The target is a SixA phosphatase family protein from Mucilaginibacter. Its site is a patch of helix and adjoining loops, and the starting design, a 92-residue minibinder, meets it mainly through helix 3.

Target sequence: MKILVLIRHAQAENNLEETTDFNRPLTTSGKSDAAKMAGQLKKAGTVPQVMISSLALRALTTANIFSNTLNLQEPQTDKRIYEAEVEALLAVINSVDNQNQVAALVAHNSGISDLLYYLTGKMTTMPTCAFAIISFETEHWNEVSIGTGKLLQYSFP

Starting binder: GKVVIDDFEEIVDGEDLMELFALRMRELASSSKNAKSSRDRTRLLRLQFDFYKLFRRLEEGGEDEETIKEELEKFFKRFDREDKALHRRRRD

On the target side, Asp114 offers a negative charge beside Val86, Tyr117 and Tyr118, with Met123 and Ile146 in flanking loops. All structures and binding effects here are computed, and none is an experimental measurement. Each variant edits the incumbent, the best binder so far, and is compared with it.

## Variant 1

Binding after Thr42→Tyr, Leu45→Ile and Arg56→Tyr is predicted to be much weaker. In the incumbent, Thr42 grazes target Ile146, Leu45 rests against it, and Arg56 forms a salt bridge with target Asp114. The variant cannot be placed reliably, perhaps partly because tyrosine cannot replace that charge pair.

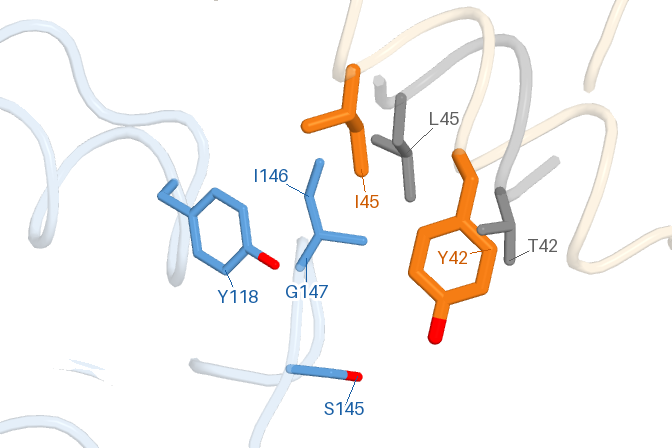
Leu45→Ile and Thr42→Tyr near target Tyr118 and Ile146, overlaid on the incumbent's pose, with old side chains gray, new ones orange and target residues blue. Dashes in these pictures mark polar contacts in a single prediction; the text goes by what most predictions agree on, which may be fewer bonds.

## Variant 2

Together, Phe49→Glu, Tyr52→Arg, Lys53→Tyr and Arg56→Asn are expected to weaken binding greatly, and no dependable pose emerges. Phe49 normally lies against target Val86, Asp114 and Tyr118, while Tyr52 hydrogen-bonds to Asp114 and contacts Tyr117 and Met123. The edits remove both rings, put an acid near Asp114, and forfeit its salt bridges with binder Lys53 and Arg56.

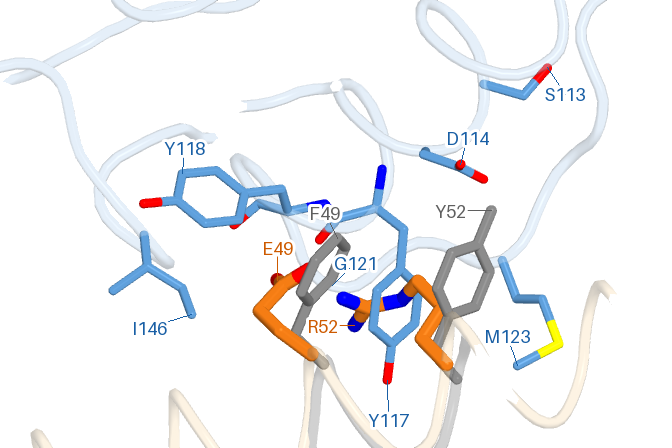
Tyr52→Arg and Phe49→Glu near target Asp114, Tyr117 and Tyr118, overlaid on the incumbent's pose.

## Variant 3

With Leu45→Ala, Tyr52→Arg and Glu60→Arg, the modelled binder appears to hold the target far less tightly. Its placement is uncertain. Glu60 only brushes target Ser110 in the incumbent, so I suspect the loss of Leu45's bulk and Tyr52's ring matters more.

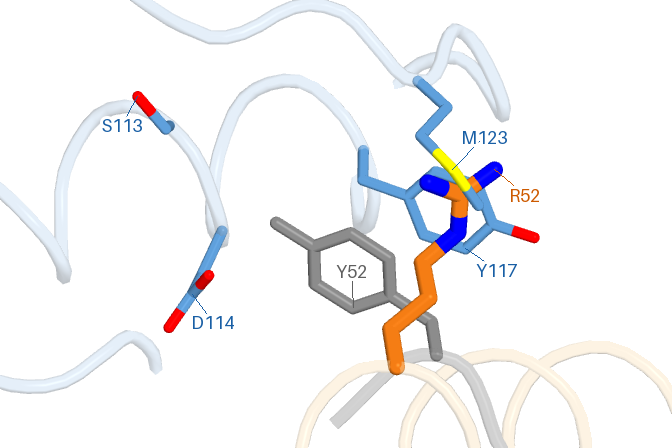
Tyr52→Arg near target Asp114, Tyr117 and Met123, overlaid on the incumbent's pose.

## Variant 4

Built from the incumbent, the Arg41→His, Thr42→Met and Gln48→Val variant is predicted to be much the weaker binder. It has no trustworthy pose. Arg41 and Thr42 start with marginal contacts to target Gly147 and Ile146. Gln48 hydrogen-bonds to target Tyr117, which valine's side chain cannot do, and β-branched valine also suits a helix less well.

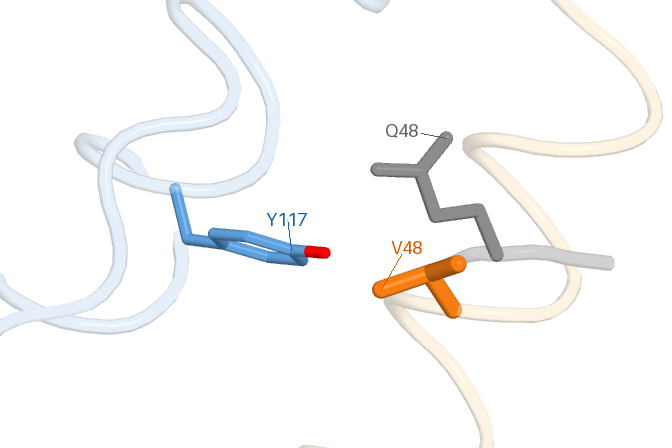
Gln48→Val beside target Tyr117.

## Variant 5

Binding after Leu45→Lys, Phe49→Trp, Lys53→Leu and Phe55→Val is computed to be weaker. Lys45 still reaches target Ile146, and Trp49 adds target Tyr117 and Ile146 to phenylalanine's contacts. However, Leu53 gives up the salt bridge to target Asp114, and Val55 falls short of target Met123. Those losses may outweigh anything the larger ring offers.

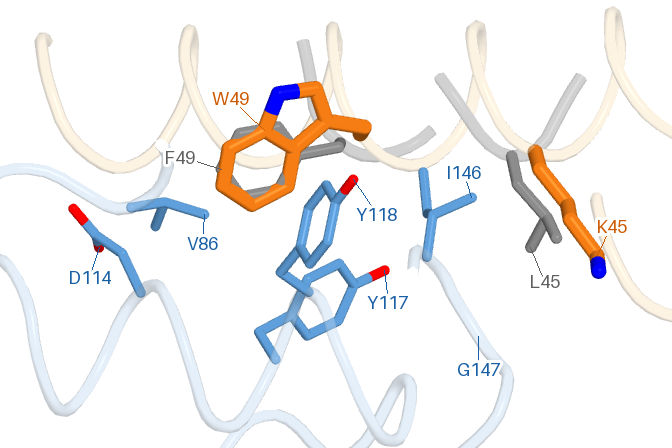
Phe49→Trp and Leu45→Lys among target Val86, Tyr117, Tyr118 and Ile146.

## Variant 6

Met25→Leu, Phe49→Ile, Lys53→Gln and Phe55→Ile are expected to weaken binding sharply, leaving the pose unresolved. Met25, on helix 2, only skims target Tyr117 and Met123. The likelier costs are two flat rings traded for smaller, branched side chains, and the loss of Lys53's charge opposite target Asp114.

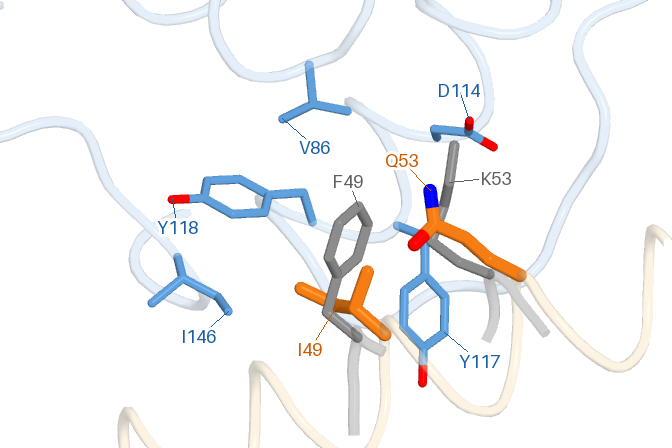
Phe49→Ile and Lys53→Gln near target Val86, Asp114 and Tyr118, overlaid on the incumbent's pose.

## Variant 7

With Gln48→Val, Tyr52→Met and Lys53→Asn, the binder is predicted to grip the target much less tightly. No reliable complex forms. Methionine preserves some of tyrosine's hydrophobic bulk, but the set removes hydrogen bonds to target Tyr117 and Asp114, along with a salt bridge to the latter.

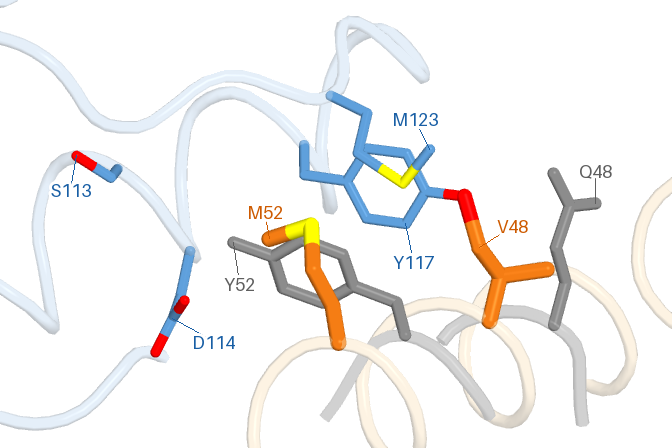
Tyr52→Met and Gln48→Val near target Asp114, Tyr117 and Met123.

## Variant 8

The Leu45→Gln, Tyr52→Ala, Lys53→Arg and Glu60→Leu variant is, by prediction, a far weaker binder than the incumbent. It cannot be positioned with confidence. Arg53 conserves the charge, but Gln45 offers target Ile146 a polar partner, and Ala52 probably leaves a gap against target Tyr117 and Met123.

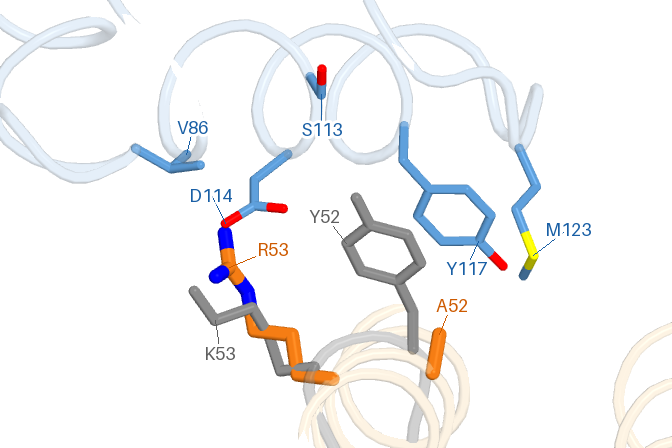
Tyr52→Ala and Lys53→Arg near target Asp114, Tyr117 and Met123, overlaid on the incumbent's pose.

## Variant 9

Predicted binding after Arg46→Glu, Phe49→Leu and Phe55→Ile is much weaker, with no settled pose. Arg46 sits at the fringe, near target Tyr118 and Ile146. Both phenylalanine replacements stay hydrophobic, which hints that ring shape or size matters, although the charge reversal confounds that reading.

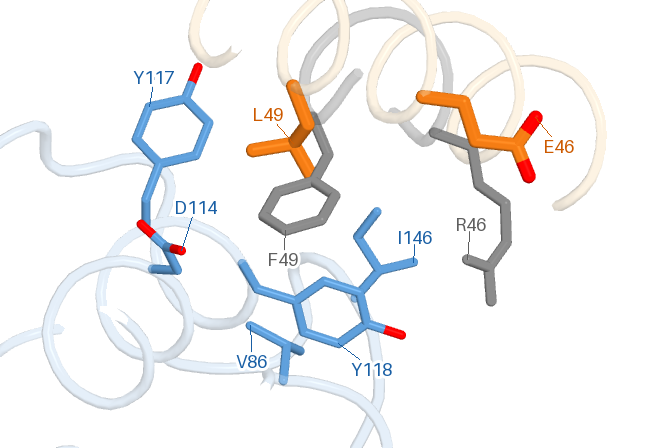
Phe49→Leu and Arg46→Glu near target Val86, Tyr118 and Ile146, overlaid on the incumbent's pose.

## Variant 10

Arg46→Ala, Tyr52→Val and Arg56→Tyr are expected to weaken binding severely. The pose is again doubtful. Beyond trimming peripheral Arg46, the edits strip target Asp114 of Tyr52's hydroxyl and Arg56's charge, a plausible cause.

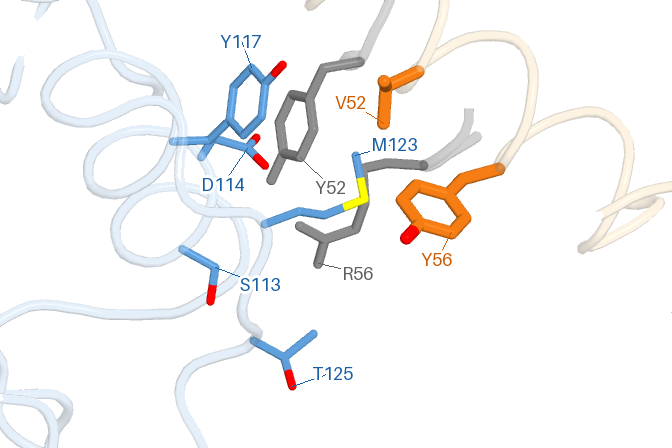
Tyr52→Val and Arg56→Tyr near target Asp114, Met123 and Thr125, overlaid on the incumbent's pose.

## Variant 11

With Gln48→Met, Phe49→His and Tyr52→Trp, the modelled binder appears to bind far less tightly. It finds no convincing placement, although positions 49 and 52 remain aromatic. Histidine is smaller and more polar than phenylalanine, tryptophan lacks the hydroxyl that meets target Asp114, and methionine lacks the amide that meets target Tyr117.

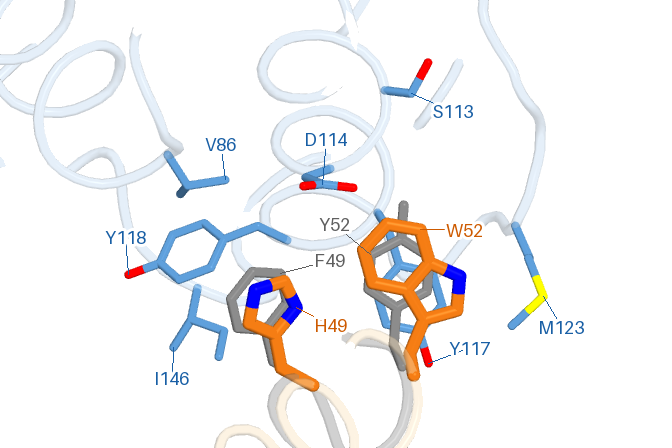
Tyr52→Trp and Phe49→His among target Val86, Asp114, Tyr117 and Met123.

## Variant 12

The Met25→Ala, Arg46→Glu and Phe55→Trp variant is predicted to be much the stronger binder, and becomes the incumbent. Where Phe55 meets only target Met123, Trp55 spreads across Met123, Thr124 and Thr125. Ala25 and Glu46 remain marginal.

The neighbours adjust too. Binder Phe51 gains contact with Met123, Tyr52 trades its hydrogen bond to target Asp114 for one to the backbone of target Ser113, and Gln48 loses its bond to target Tyr117. Broader coverage of the loop by the indole is an attractive explanation, but no edit is tested alone.

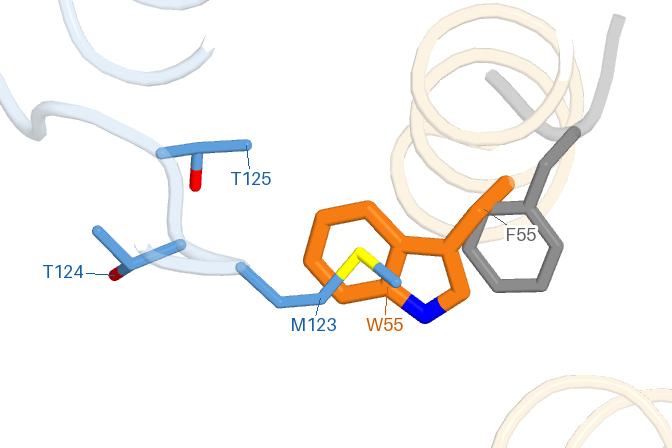
Phe55→Trp beside target Met123, Thr124 and Thr125.

## Variant 13

Binding after Ala22→Ser, Ala29→Arg and Gln48→Ala is computed to be stronger, and all three are carried forward. Helix 2 now contributes more: Ser22 touches target Met123 and the long Arg29 reaches target Gly121, where neither alanine had a lasting contact. Gln48 only grazes target Tyr117 by this stage, as does Ala48, so probably little is sacrificed.

Tyr52 regains its hydrogen bond to target Asp114 but lies less closely against Ser113. Binder Phe51 leaves Met123, and Arg56 loses a hydrogen bond to target Ser110.

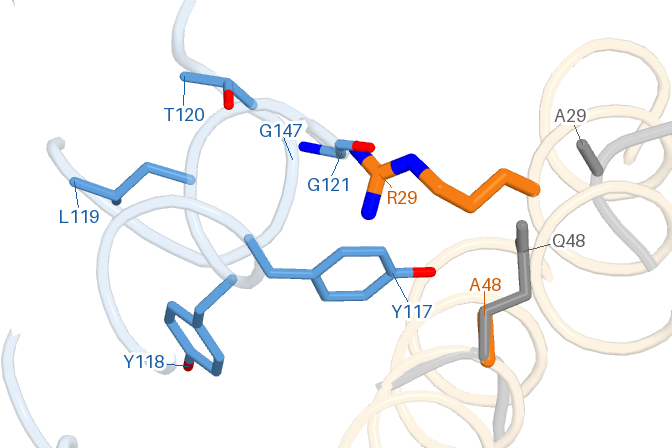
Ala29→Arg and Gln48→Ala near target Tyr117, Thr120 and Gly121.

## Variant 14

Phe21→Leu, Arg41→Lys, Ala48→Thr and Glu60→Asp are expected to weaken binding greatly. In the incumbent, Arg41 hydrogen-bonds to the backbone of target Gly147, and Glu60 to target Ser110. Their shorter replacements keep the charges but lose the contacts, suggesting that reach and geometry count. Thr48 still just skims target Tyr117, while Leu21 and Ser22 part from target Met123, and Trp55 from target Thr124.

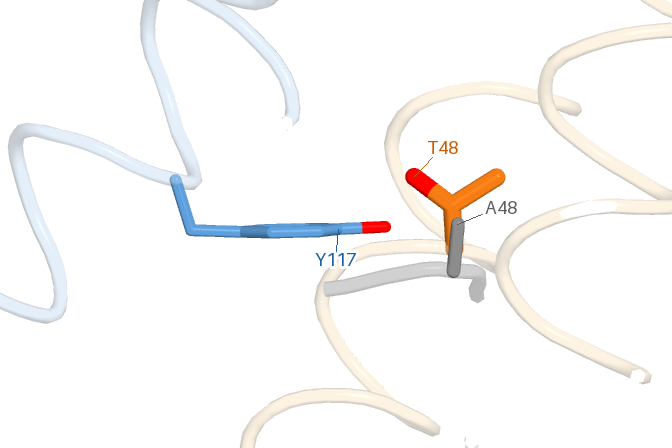
Ala48→Thr beside target Tyr117.

## Variant 15

With Arg29→His, Ala48→Tyr and Tyr52→Glu, the binder is predicted to hold the target much less tightly, and its position becomes uncertain. Glu52 would put a carboxylate near target Asp114, replacing a ring and a hydrogen-bond donor. His29 may not reach target Gly121, and Tyr48 could crowd target Tyr117.

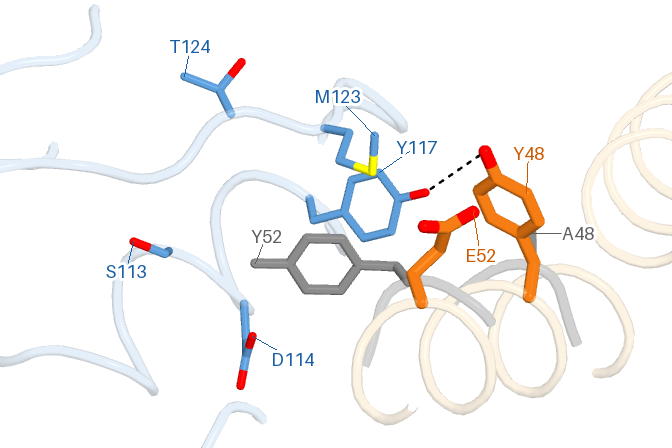
Tyr52→Glu and Ala48→Tyr near target Asp114, Tyr117 and Met123.

## Variant 16

The Ser22→Met, Ala48→Phe, Tyr52→Val and Glu60→Gln variant is a far weaker binder in the prediction, with no credible pose. Valine can reproduce neither Tyr52's broad contact nor its hydrogen bonds to target Ser113 and Asp114. Added bulk at 22 and 48, or the neutral side chain facing target Ser110, may contribute.

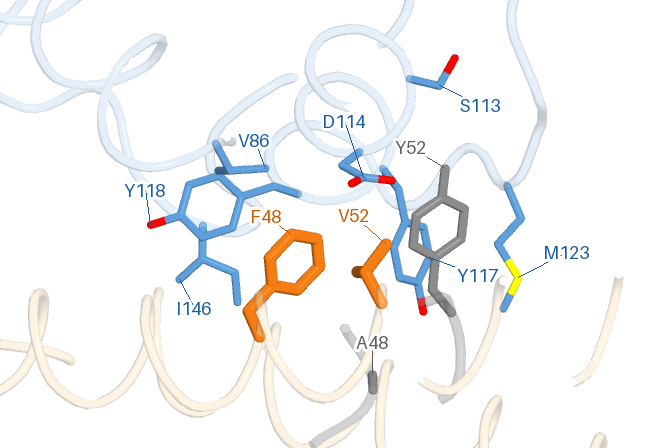
Tyr52→Val and Ala48→Phe near target Asp114, Tyr117 and Met123.

## Variant 17

Binding after Ile5→Glu, Phe21→Leu, Phe75→Leu and Arg88→Lys is predicted to be stronger, and this becomes the incumbent. Position 21 only brushes target Met123 before and after, and the others, on helices 1 and 4, make no persistent target contact. The contacts do not explain the gain. Phe21→Leu also occurs in variant 14, so the other edits there look the likelier culprits.

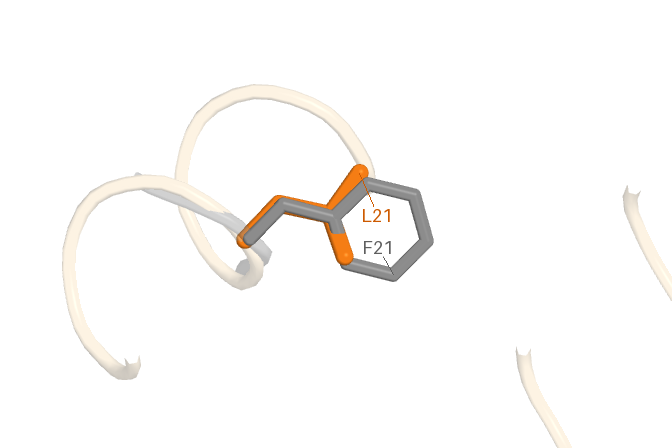
Phe21→Leu, with no target residue near enough to draw.

## Variant 18

Leu21→Tyr, Phe49→Gln, Arg56→His and Glu60→Tyr are expected to weaken binding greatly. Gln49 hydrogen-bonds to the backbone of target Asp114 and Tyr118 but loses phenylalanine's contact with Val86. His56 hydrogen-bonds to target Asp114 and Thr125, giving up arginine's salt bridge and its bond to Ser110. Tyr60 lies against target Asn109, Ser110 and Thr125 without glutamate's hydrogen bond, and Tyr21 leaves target Met123. The new contacts seem a poor exchange for nonpolar burial and charge pairing.

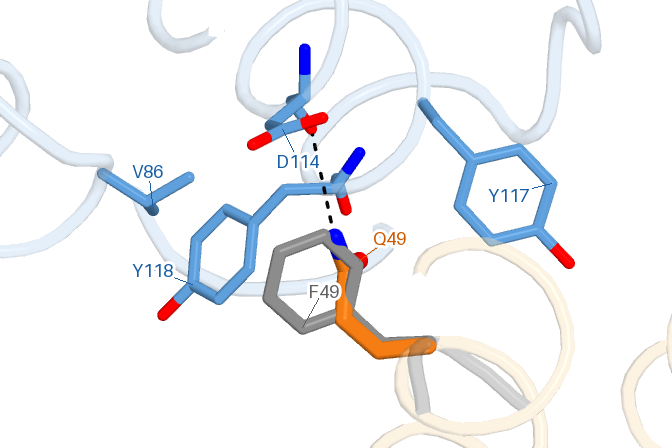
Phe49→Gln among target Val86, Asp114, Tyr117 and Tyr118.

## The design and its target

The best design overall is variant 17, which also carries the edits of variants 12 and 13. It is predicted to bind far better than the start, with a confidently modelled interface.

Final binder: GKVVEDDFEEIVDGEDLMELLSLRARELRSSSKNAKSSRDRTRLLELAFDFYKLWRRLEEGGEDEETIKEELEKLFKRFDREDKALHKRRRD

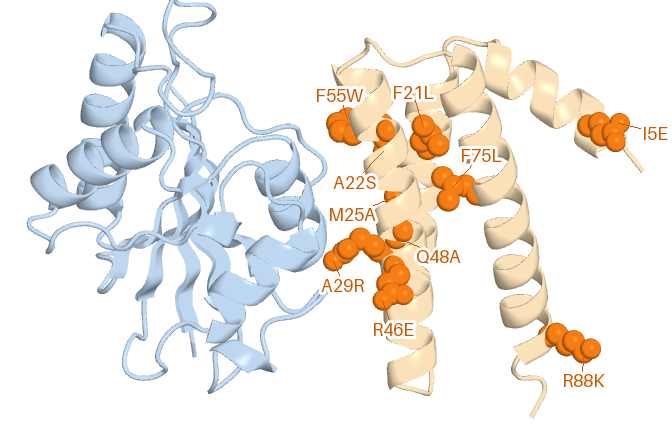
The final complex, with the target pale blue, the binder pale orange and side chains that differ from the start as orange spheres.

Since edits always come in groups, the preferences at single positions are inferences. The predictions favor an aromatic core on helix 3. Phe49 covers target Val86, Asp114, Tyr117 and Tyr118. Tyr52 lies against target Tyr117 and Met123 while hydrogen-bonding to Asp114 and the backbone of Ser113 and Thr124. Trp55 covers target Met123 and Thr124.

Around that core, they favor Arg56 paired with target Asp114, nonpolar Leu45 against target Ile146, and long polar side chains, Arg41 and Glu60, reaching target Gly147 and Ser110. On helix 2, Ser22 meets target Met123 and Arg29 meets Tyr117 and Gly121, while a small alanine suffices at 48 on helix 3. Lys53 is retained, though its starting salt bridge is not among the final contacts.

The predictions argue against replacing Phe49 or Tyr52, shrinking position 55, removing the positive charge at 56, placing acids beside target Asp114, or shortening the side chains at 41 and 60.